User: The target is a flagellar protein from Bacillaceae.

Target sequence: MSQRNIDIAPQTWDKIAHKAIEANKMGVTEALFITANAALIVSTENNKVITVMDRDEATSQIFTKINGTIIIDK

Starting nanobody, numbered sequentially: QVQLQESGGGLVQAGGSLRLSCAASGSTSSIDSMGWYRQAPGKQRELLASINSGGITDYADSVKDRFTISRDNAKNTVYLQINSLKPEDTAVYYCNSIRIGSDLKWTDYWGQGTQVTVSS

Folding the sequences together gives this model.
Amino acid sequence: MSQRNIDIAPQTWDKIAHKAIEANKMGVTEALFITANAALIVSTENNKVITVMDRDEATSQIFTKINGTIIIDK
Amino acid sequence: QVQLQESGGGLVQAGGSLRLSCAASGSTSSIDSMGWYRQAPGKQRELLASINSGGITDYADSVKDRFTISRDNAKNTVYLQINSLKPEDTAVYYCNSIRIGSDLKWTDYWGQGTQVTVSS
């Protein structure tokens, strides 16, 4: 299980929060964030990360509740 | 609780520059990041730039060559230098602050905004 070993830099966390805020202003309530080494399910309505997974784990998932996707170049 | 006050907006001719300020007060030691956003009439609010407590900055591609975010920690104030202004930069500019909790939950605080109007 690689979720516990996913290392996301502090500046990437800050960017996720700012982008989630921006997405919420656009009407997104639950978003998929794709970073260089992770995929995150984020509630933009509750301002909270729901799930963190590595990219390999994410390839086996079907995301049925998201209404926005944000790609971060890190 | 964090209170934010923006200043420095106004009317400027195209090609000009402004320096926007955002002074933070209250629980300022809990601020993890501050950002500048703008909203033009009929458009969605967009993130322009951010600076975190470690001084790391990030910029939207559309403005990164013209806008500079900076911070004066002694004054708990963040600035946005906006250069080479164009009429399409006309908007209300908002400052926010973010606190990121240990459970990966965040709280945001907003200022009231400052109007920037760029005439041709």

Model: All structures and outcomes here are model predictions, untested by experiment.

User: Would I56D make a stronger or a weaker candidate?

Model: Neither; it is predicted to be about equivalent. In CDR2, Ile56 and Asp56 both rest against target Gln11, so this contact apparently needs no hydrophobic side chain. The starting sequence remains the working design.

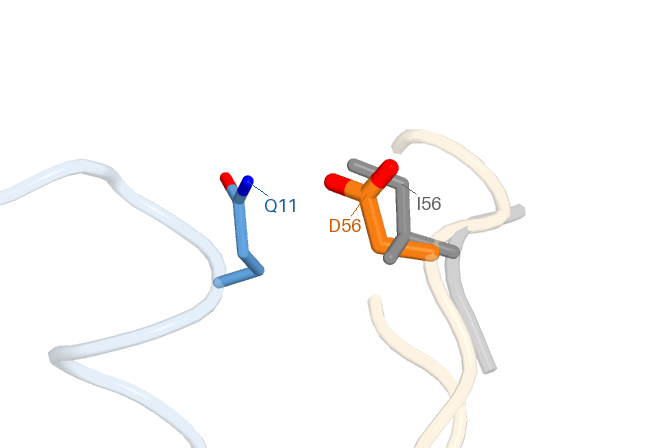
I56D beside target Gln11, with the old side chain gray, the new one orange and target residues blue. Only one of the repeated predictions is pictured each time, with dashes for its possible hydrogen bonds; the text follows the consensus of the predictions, so the two can differ.

User: What happens to binding with I100Y and D103E?

Model: Predicted binding increases, and this becomes the working design. In CDR3, Ile100 packs against target Trp13 and Asp14. Tyr100 hydrogen-bonds to their backbone and the Asp14 side chain, and meets target Ala17. Glu103 only grazes target Lys48, where Asp103 has no stable contact. Tyrosine's combination of ring and hydroxyl plausibly helps, though neither replacement is isolated.

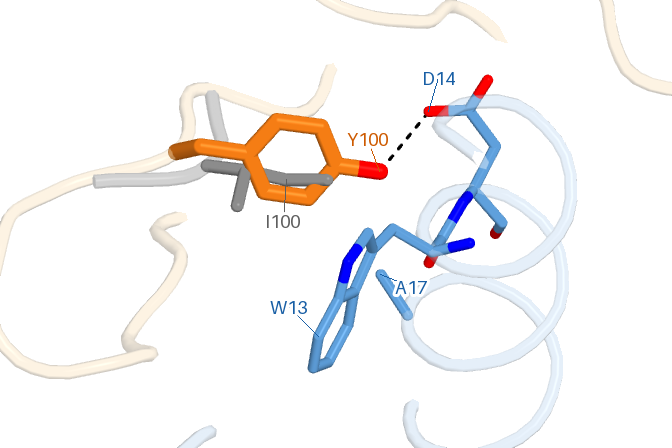
I100Y with target Trp13, Asp14 and Ala17.

User: How does S50A with D58K compare with the working design?

Model: It probably underperforms by far, with no reliable binding pose. In CDR2, Ser50 lies against target His18, and Asp58 forms a salt bridge with target Lys15. Lys58 would bring like charges together, a possible cause, though losing the serine hydroxyl may also matter.

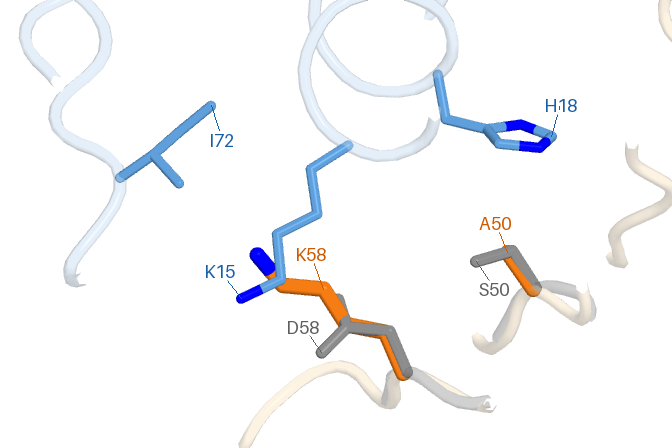
D58K and S50A laid onto the earlier pose, near target Lys15 and His18.

User: How do N52K, D58E and I98N change affinity?

Model: They probably lower it sharply, and the mutant finds no dependable pose. In the working design, CDR2's Asn52 hydrogen-bonds to target Asp14, Asp58 pairs with target Lys15, and CDR3's Ile98 covers target Ala17, His18 and Ile21. A polar asparagine may suit that largely nonpolar patch poorly, but the replacements cannot be separated.

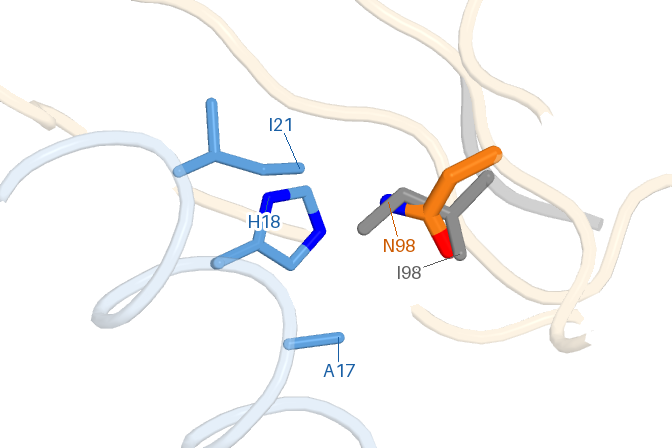
I98N laid onto the earlier pose, with target Ala17, His18 and Ile21.

User: What would you expect from G35E, S50Y and D58E?

Model: Expect much weaker binding, with no convincing pose. CDR1's Gly35 and CDR2's Ser50 both sit by target His18, so larger residues could crowd it. Glu58 keeps the negative charge facing target Lys15 but lengthens the side chain.

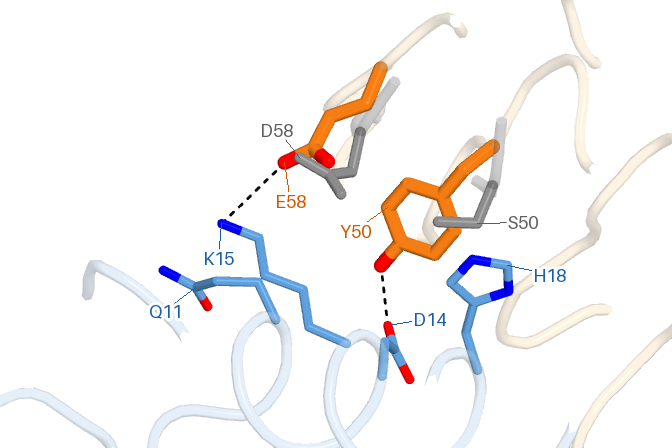
S50Y and D58E with target Gln11, Asp14, Lys15 and His18.

User: Is a mutant with S33Y, N52G and E103S stronger or weaker?

Model: Much weaker, the predictions suggest. In CDR1, Tyr33 keeps serine's hydrogen bond to target His18 and adds packing, but Gly52 loses asparagine's bond to target Asp14. Ser103 merely brushes the target, like Glu103. Framework Tyr37 and Gln44 lose contact with target Ile21 and Met26, respectively, hinting that the ring disturbs the wider fit.

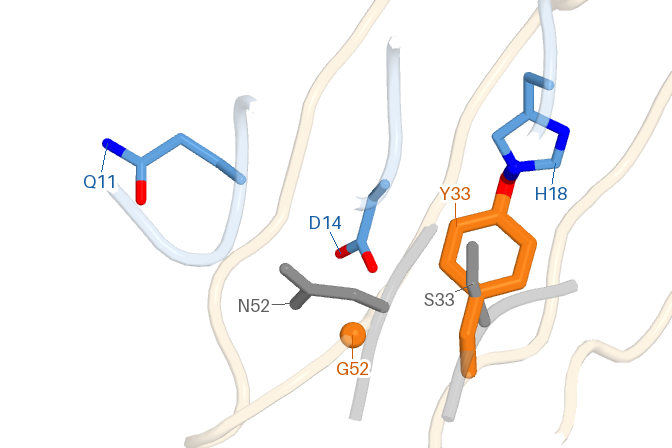
S33Y and N52G with target Gln11, Asp14 and His18.

User: What happens if I introduce W106S alone?

Model: Predicted binding falls steeply, and no credible pose remains. CDR3's Trp106 packs against target Ala17, Ala20, Val42, Asn47 and Lys48, and hydrogen-bonds to Asn47. Serine is presumably far too small to fill this space between helix and strands.

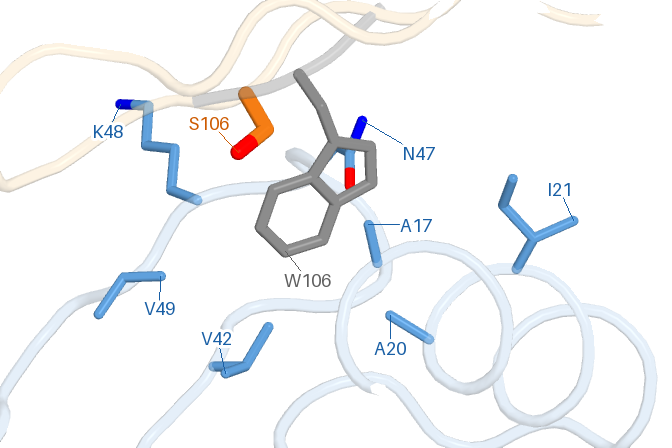
W106S with target Ala17, Ala20, Val42, Asn47 and Lys48.

User: Evaluate D108I against the working design.

Model: It probably outperforms it, and is carried forward. CDR3's Asp108 touches target Ile21 and hydrogen-bonds to target Asn47; Ile108 packs against both. A hydrocarbon side chain likely suits Ile21 better than a charge does. The gain comes despite losing that bond and the salt bridge between binder Asp58 and target Lys15.

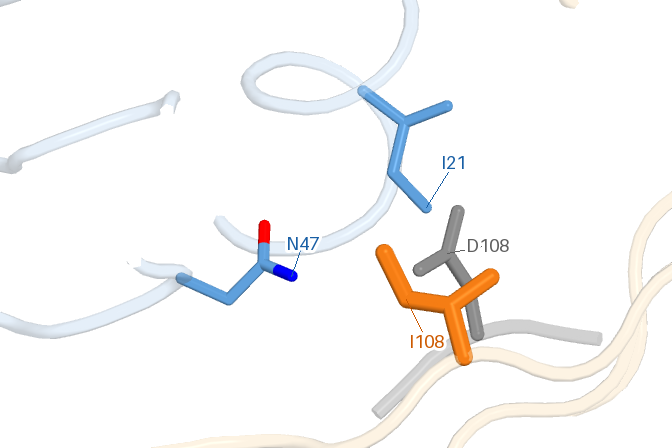
D108I with target Ile21 and Asn47.

User: How do S33F, N52S and I108Y affect affinity?

Model: They probably reduce it greatly. Phe33 meets target Asp14 but cannot make serine's hydrogen bond to target His18, and Ser52 loses asparagine's bond to Asp14. Tyr108 keeps isoleucine's contacts and bonds to the backbone of target Ala17. Framework Tyr37 and Gln44 again lose packing, so the added bulk may unseat the nanobody.

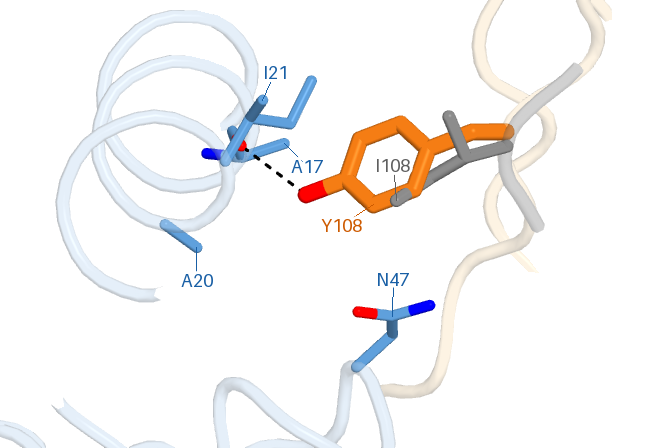
I108Y with target Ala17, Ala20, Ile21 and Asn47.

User: What should I expect with Y100S and L104V?

Model: Expect far weaker binding. Ser100 gives up tyrosine's contacts with target Trp13 and Asp14. In CDR3, Val104 keeps leucine's packing and backbone bond with target Val49 but no longer touches Trp13. Both side chains seem too short to reach the helix.

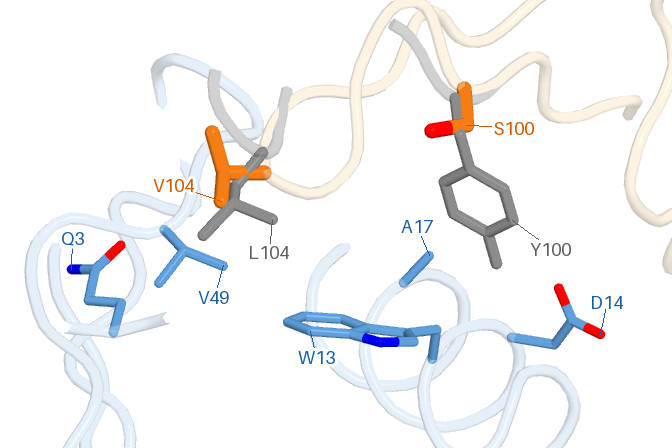
L104V and Y100S with target Trp13, Asp14, Ala17 and Val49.

User: Would S33R with D58Q be stronger or weaker?

Model: Far weaker, it seems, as no trustworthy pose is predicted. Ser33 bonds to target His18, while Asp58 rests on target Lys15. Arginine might pair with nearby target Asp14 but may not fit, and glutamine's share is unknown.

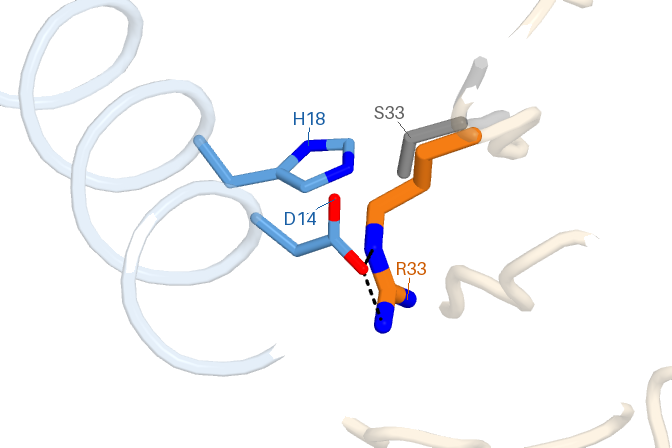
S33R with target Asp14 and His18.

User: What do S33Y and L104F do to binding?

Model: Predicted binding drops heavily. Phe104 retains leucine's contacts with target Trp13 and Val49, while Tyr33 trades the hydrogen bond to target His18 for packing. Framework Tyr37, Gln44 and Leu47 all lose contacts. This echoes the other mutants with a ring at 33, suggesting crowding there, although that replacement never appears alone.

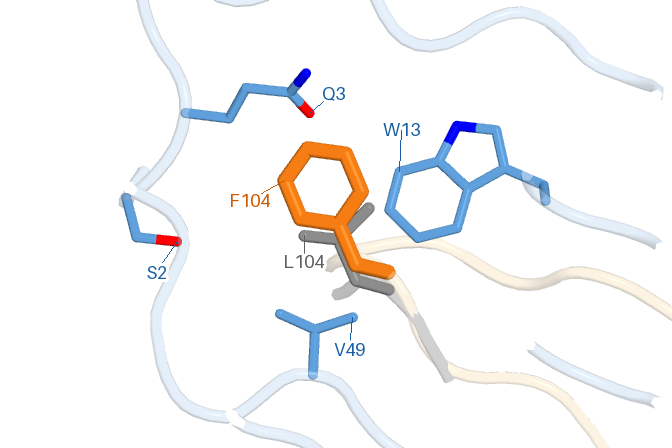
L104F with target Trp13 and Val49.

User: How do D58N, I98L and K105N compare with the working design?

Model: Together they probably outperform it, and all are kept. Asn58 still packs against target Lys15 and adds hydrogen bonds to target Gln11. Leu98 keeps target His18 and Ile21 but leaves Ala17, and CDR3's Asn105 still touches target Lys48, perhaps relieving repulsion between lysines. Binder Ser33 and Ser50 gain bonds to target Asp14, while Asn52 loses its own and Tyr100 loses its bonds to the target backbone. No single replacement can claim the gain.

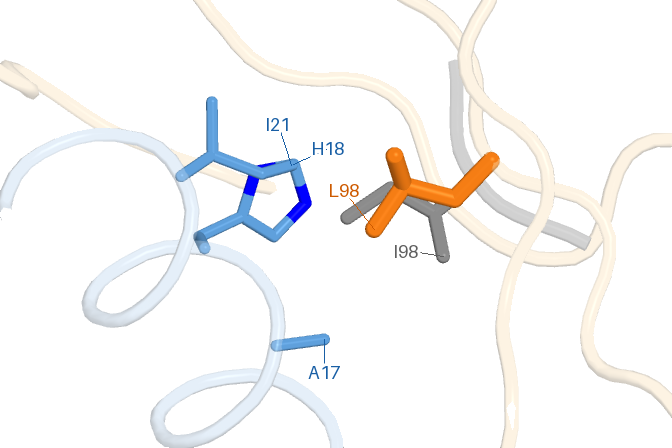
I98L with target Ala17, His18 and Ile21.

User: How do L104P and N105F change affinity?

Model: They probably lower it. Proline lacks a backbone NH, and Pro104 loses leucine's bond to target Val49, moving to target Asn47. Phe105 leaves target Lys48 and takes over the packing on target Trp13 and Val49. This apparent rearrangement may be only partial compensation, and binder Thr57 and Asn58 also lose bonds to target Gln11.

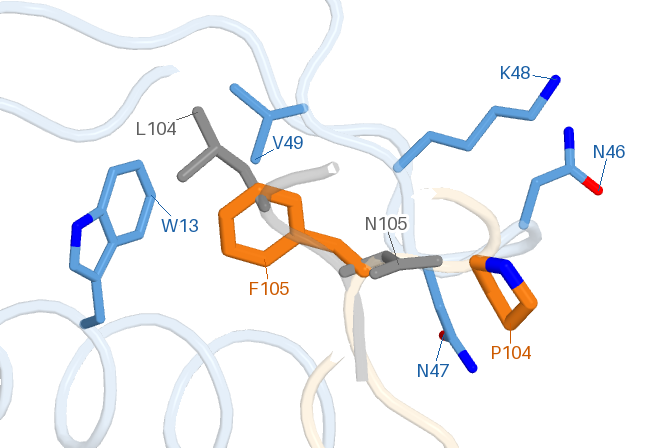
L104P and N105F with target Trp13, Asn47, Lys48 and Val49, the old binder laid onto the new pose.

User: What would you expect from N96W and E103Y?

Model: Much weaker binding is likely. CDR3's Asn96 only skims target His18 and Ile21, whereas Trp96 presses on target Asp14 and His18. The pose shifts, and binder Ser33 and Tyr37 lose their hydrogen bonds to His18, which suggests too little room for tryptophan. Neither residue at 103 makes lasting contact.

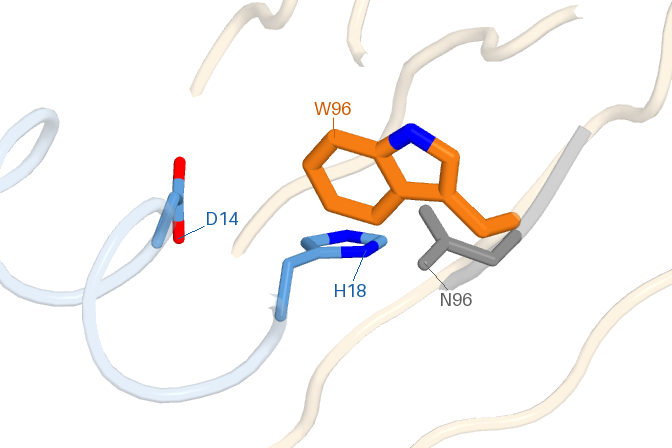
N96W with target Asp14 and His18, the old binder laid onto the new pose.

User: Is the N58Y, L104P and W106F mutant stronger or weaker?

Model: Far weaker in the predictions, without a reliable pose. It alters Asn58's link to target Gln11, Leu104's backbone bond to target Val49 and Trp106's fit beside target Asn47. Phenylalanine is smaller than tryptophan and lacks its ring NH, but any of these replacements could contribute.

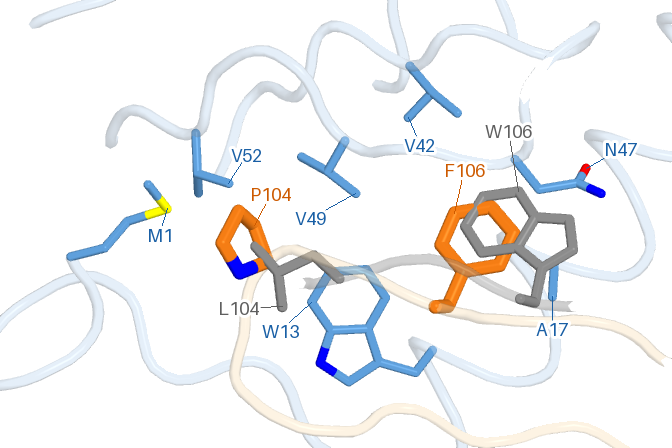
W106F and L104P with target Trp13, Ala17, Val42, Asn47 and Val49.

User: What happens with N52D, N96L and Y100H?

Model: Predicted binding decreases greatly. His100 touches target Trp13 but loses tyrosine's bond to target Asp14 and its packing on Ala17, perhaps for lack of reach. Positions 52 and 96 make only glancing contacts before and after, though Asp52 could be repelled by Asp14. Binder Tyr37 also loses its bond to the backbone of target His18.

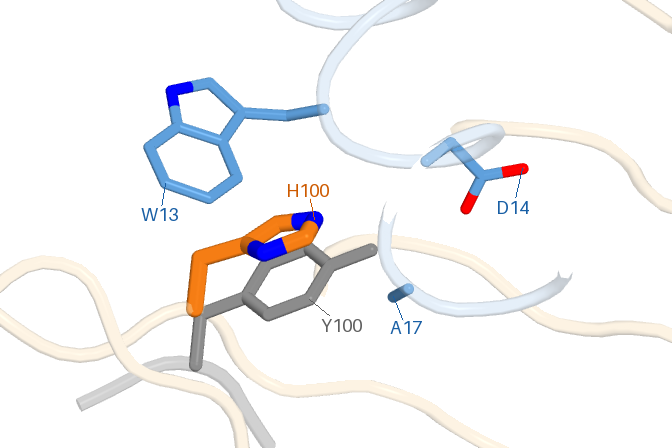
Y100H with target Trp13, Asp14 and Ala17.

User: Which design is best overall, and what does this target want?

Model: The best carries D58N, I98L, I100Y, D103E, K105N and D108I. It is predicted to bind far better than the start, with a confidently modelled interface.

Final sequence: QVQLQESGGGLVQAGGSLRLSCAASGSTSSIDSMGWYRQAPGKQRELLASINSGGITNYADSVKDRFTISRDNAKNTVYLQINSLKPEDTAVYYCNSLRYGSELNWTIYWGQGTQVTVSS

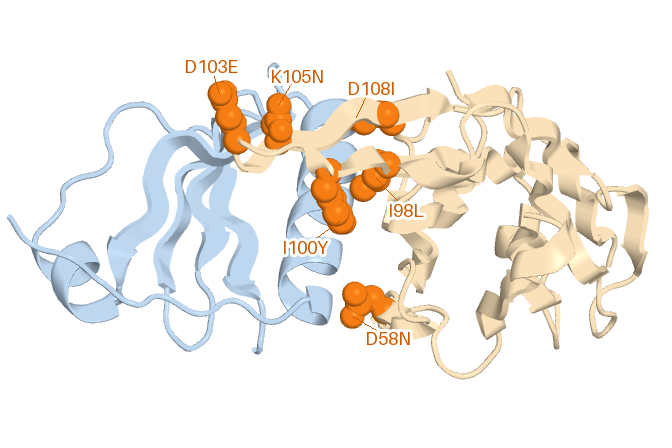
The final complex, with the target pale blue, the binder pale orange and side chains that differ from the start as orange spheres.

The predictions favor a large aromatic Trp106 between the target's helix and strands, and Leu104 covering target Trp13 while bonding to the Val49 backbone. Around target Ile21 they favor aliphatic residues, Leu98 and Ile108, alongside framework Tyr37 and Trp110. Target Asp14 and His18 suit hydrogen-bonding partners: small serines at 33 and 50, and tyrosines at 37 and 100. A short, polar Asn58 suits target Gln11 and Lys15, with no salt bridge required.

The predictions argue against serine at 106 and charged aspartate at 108. Less certainly, since those replacements come in groups, they disfavor bulk at 33, 35, 50 and 96, longer side chains at 58, shorter ones at 100, and proline at 104.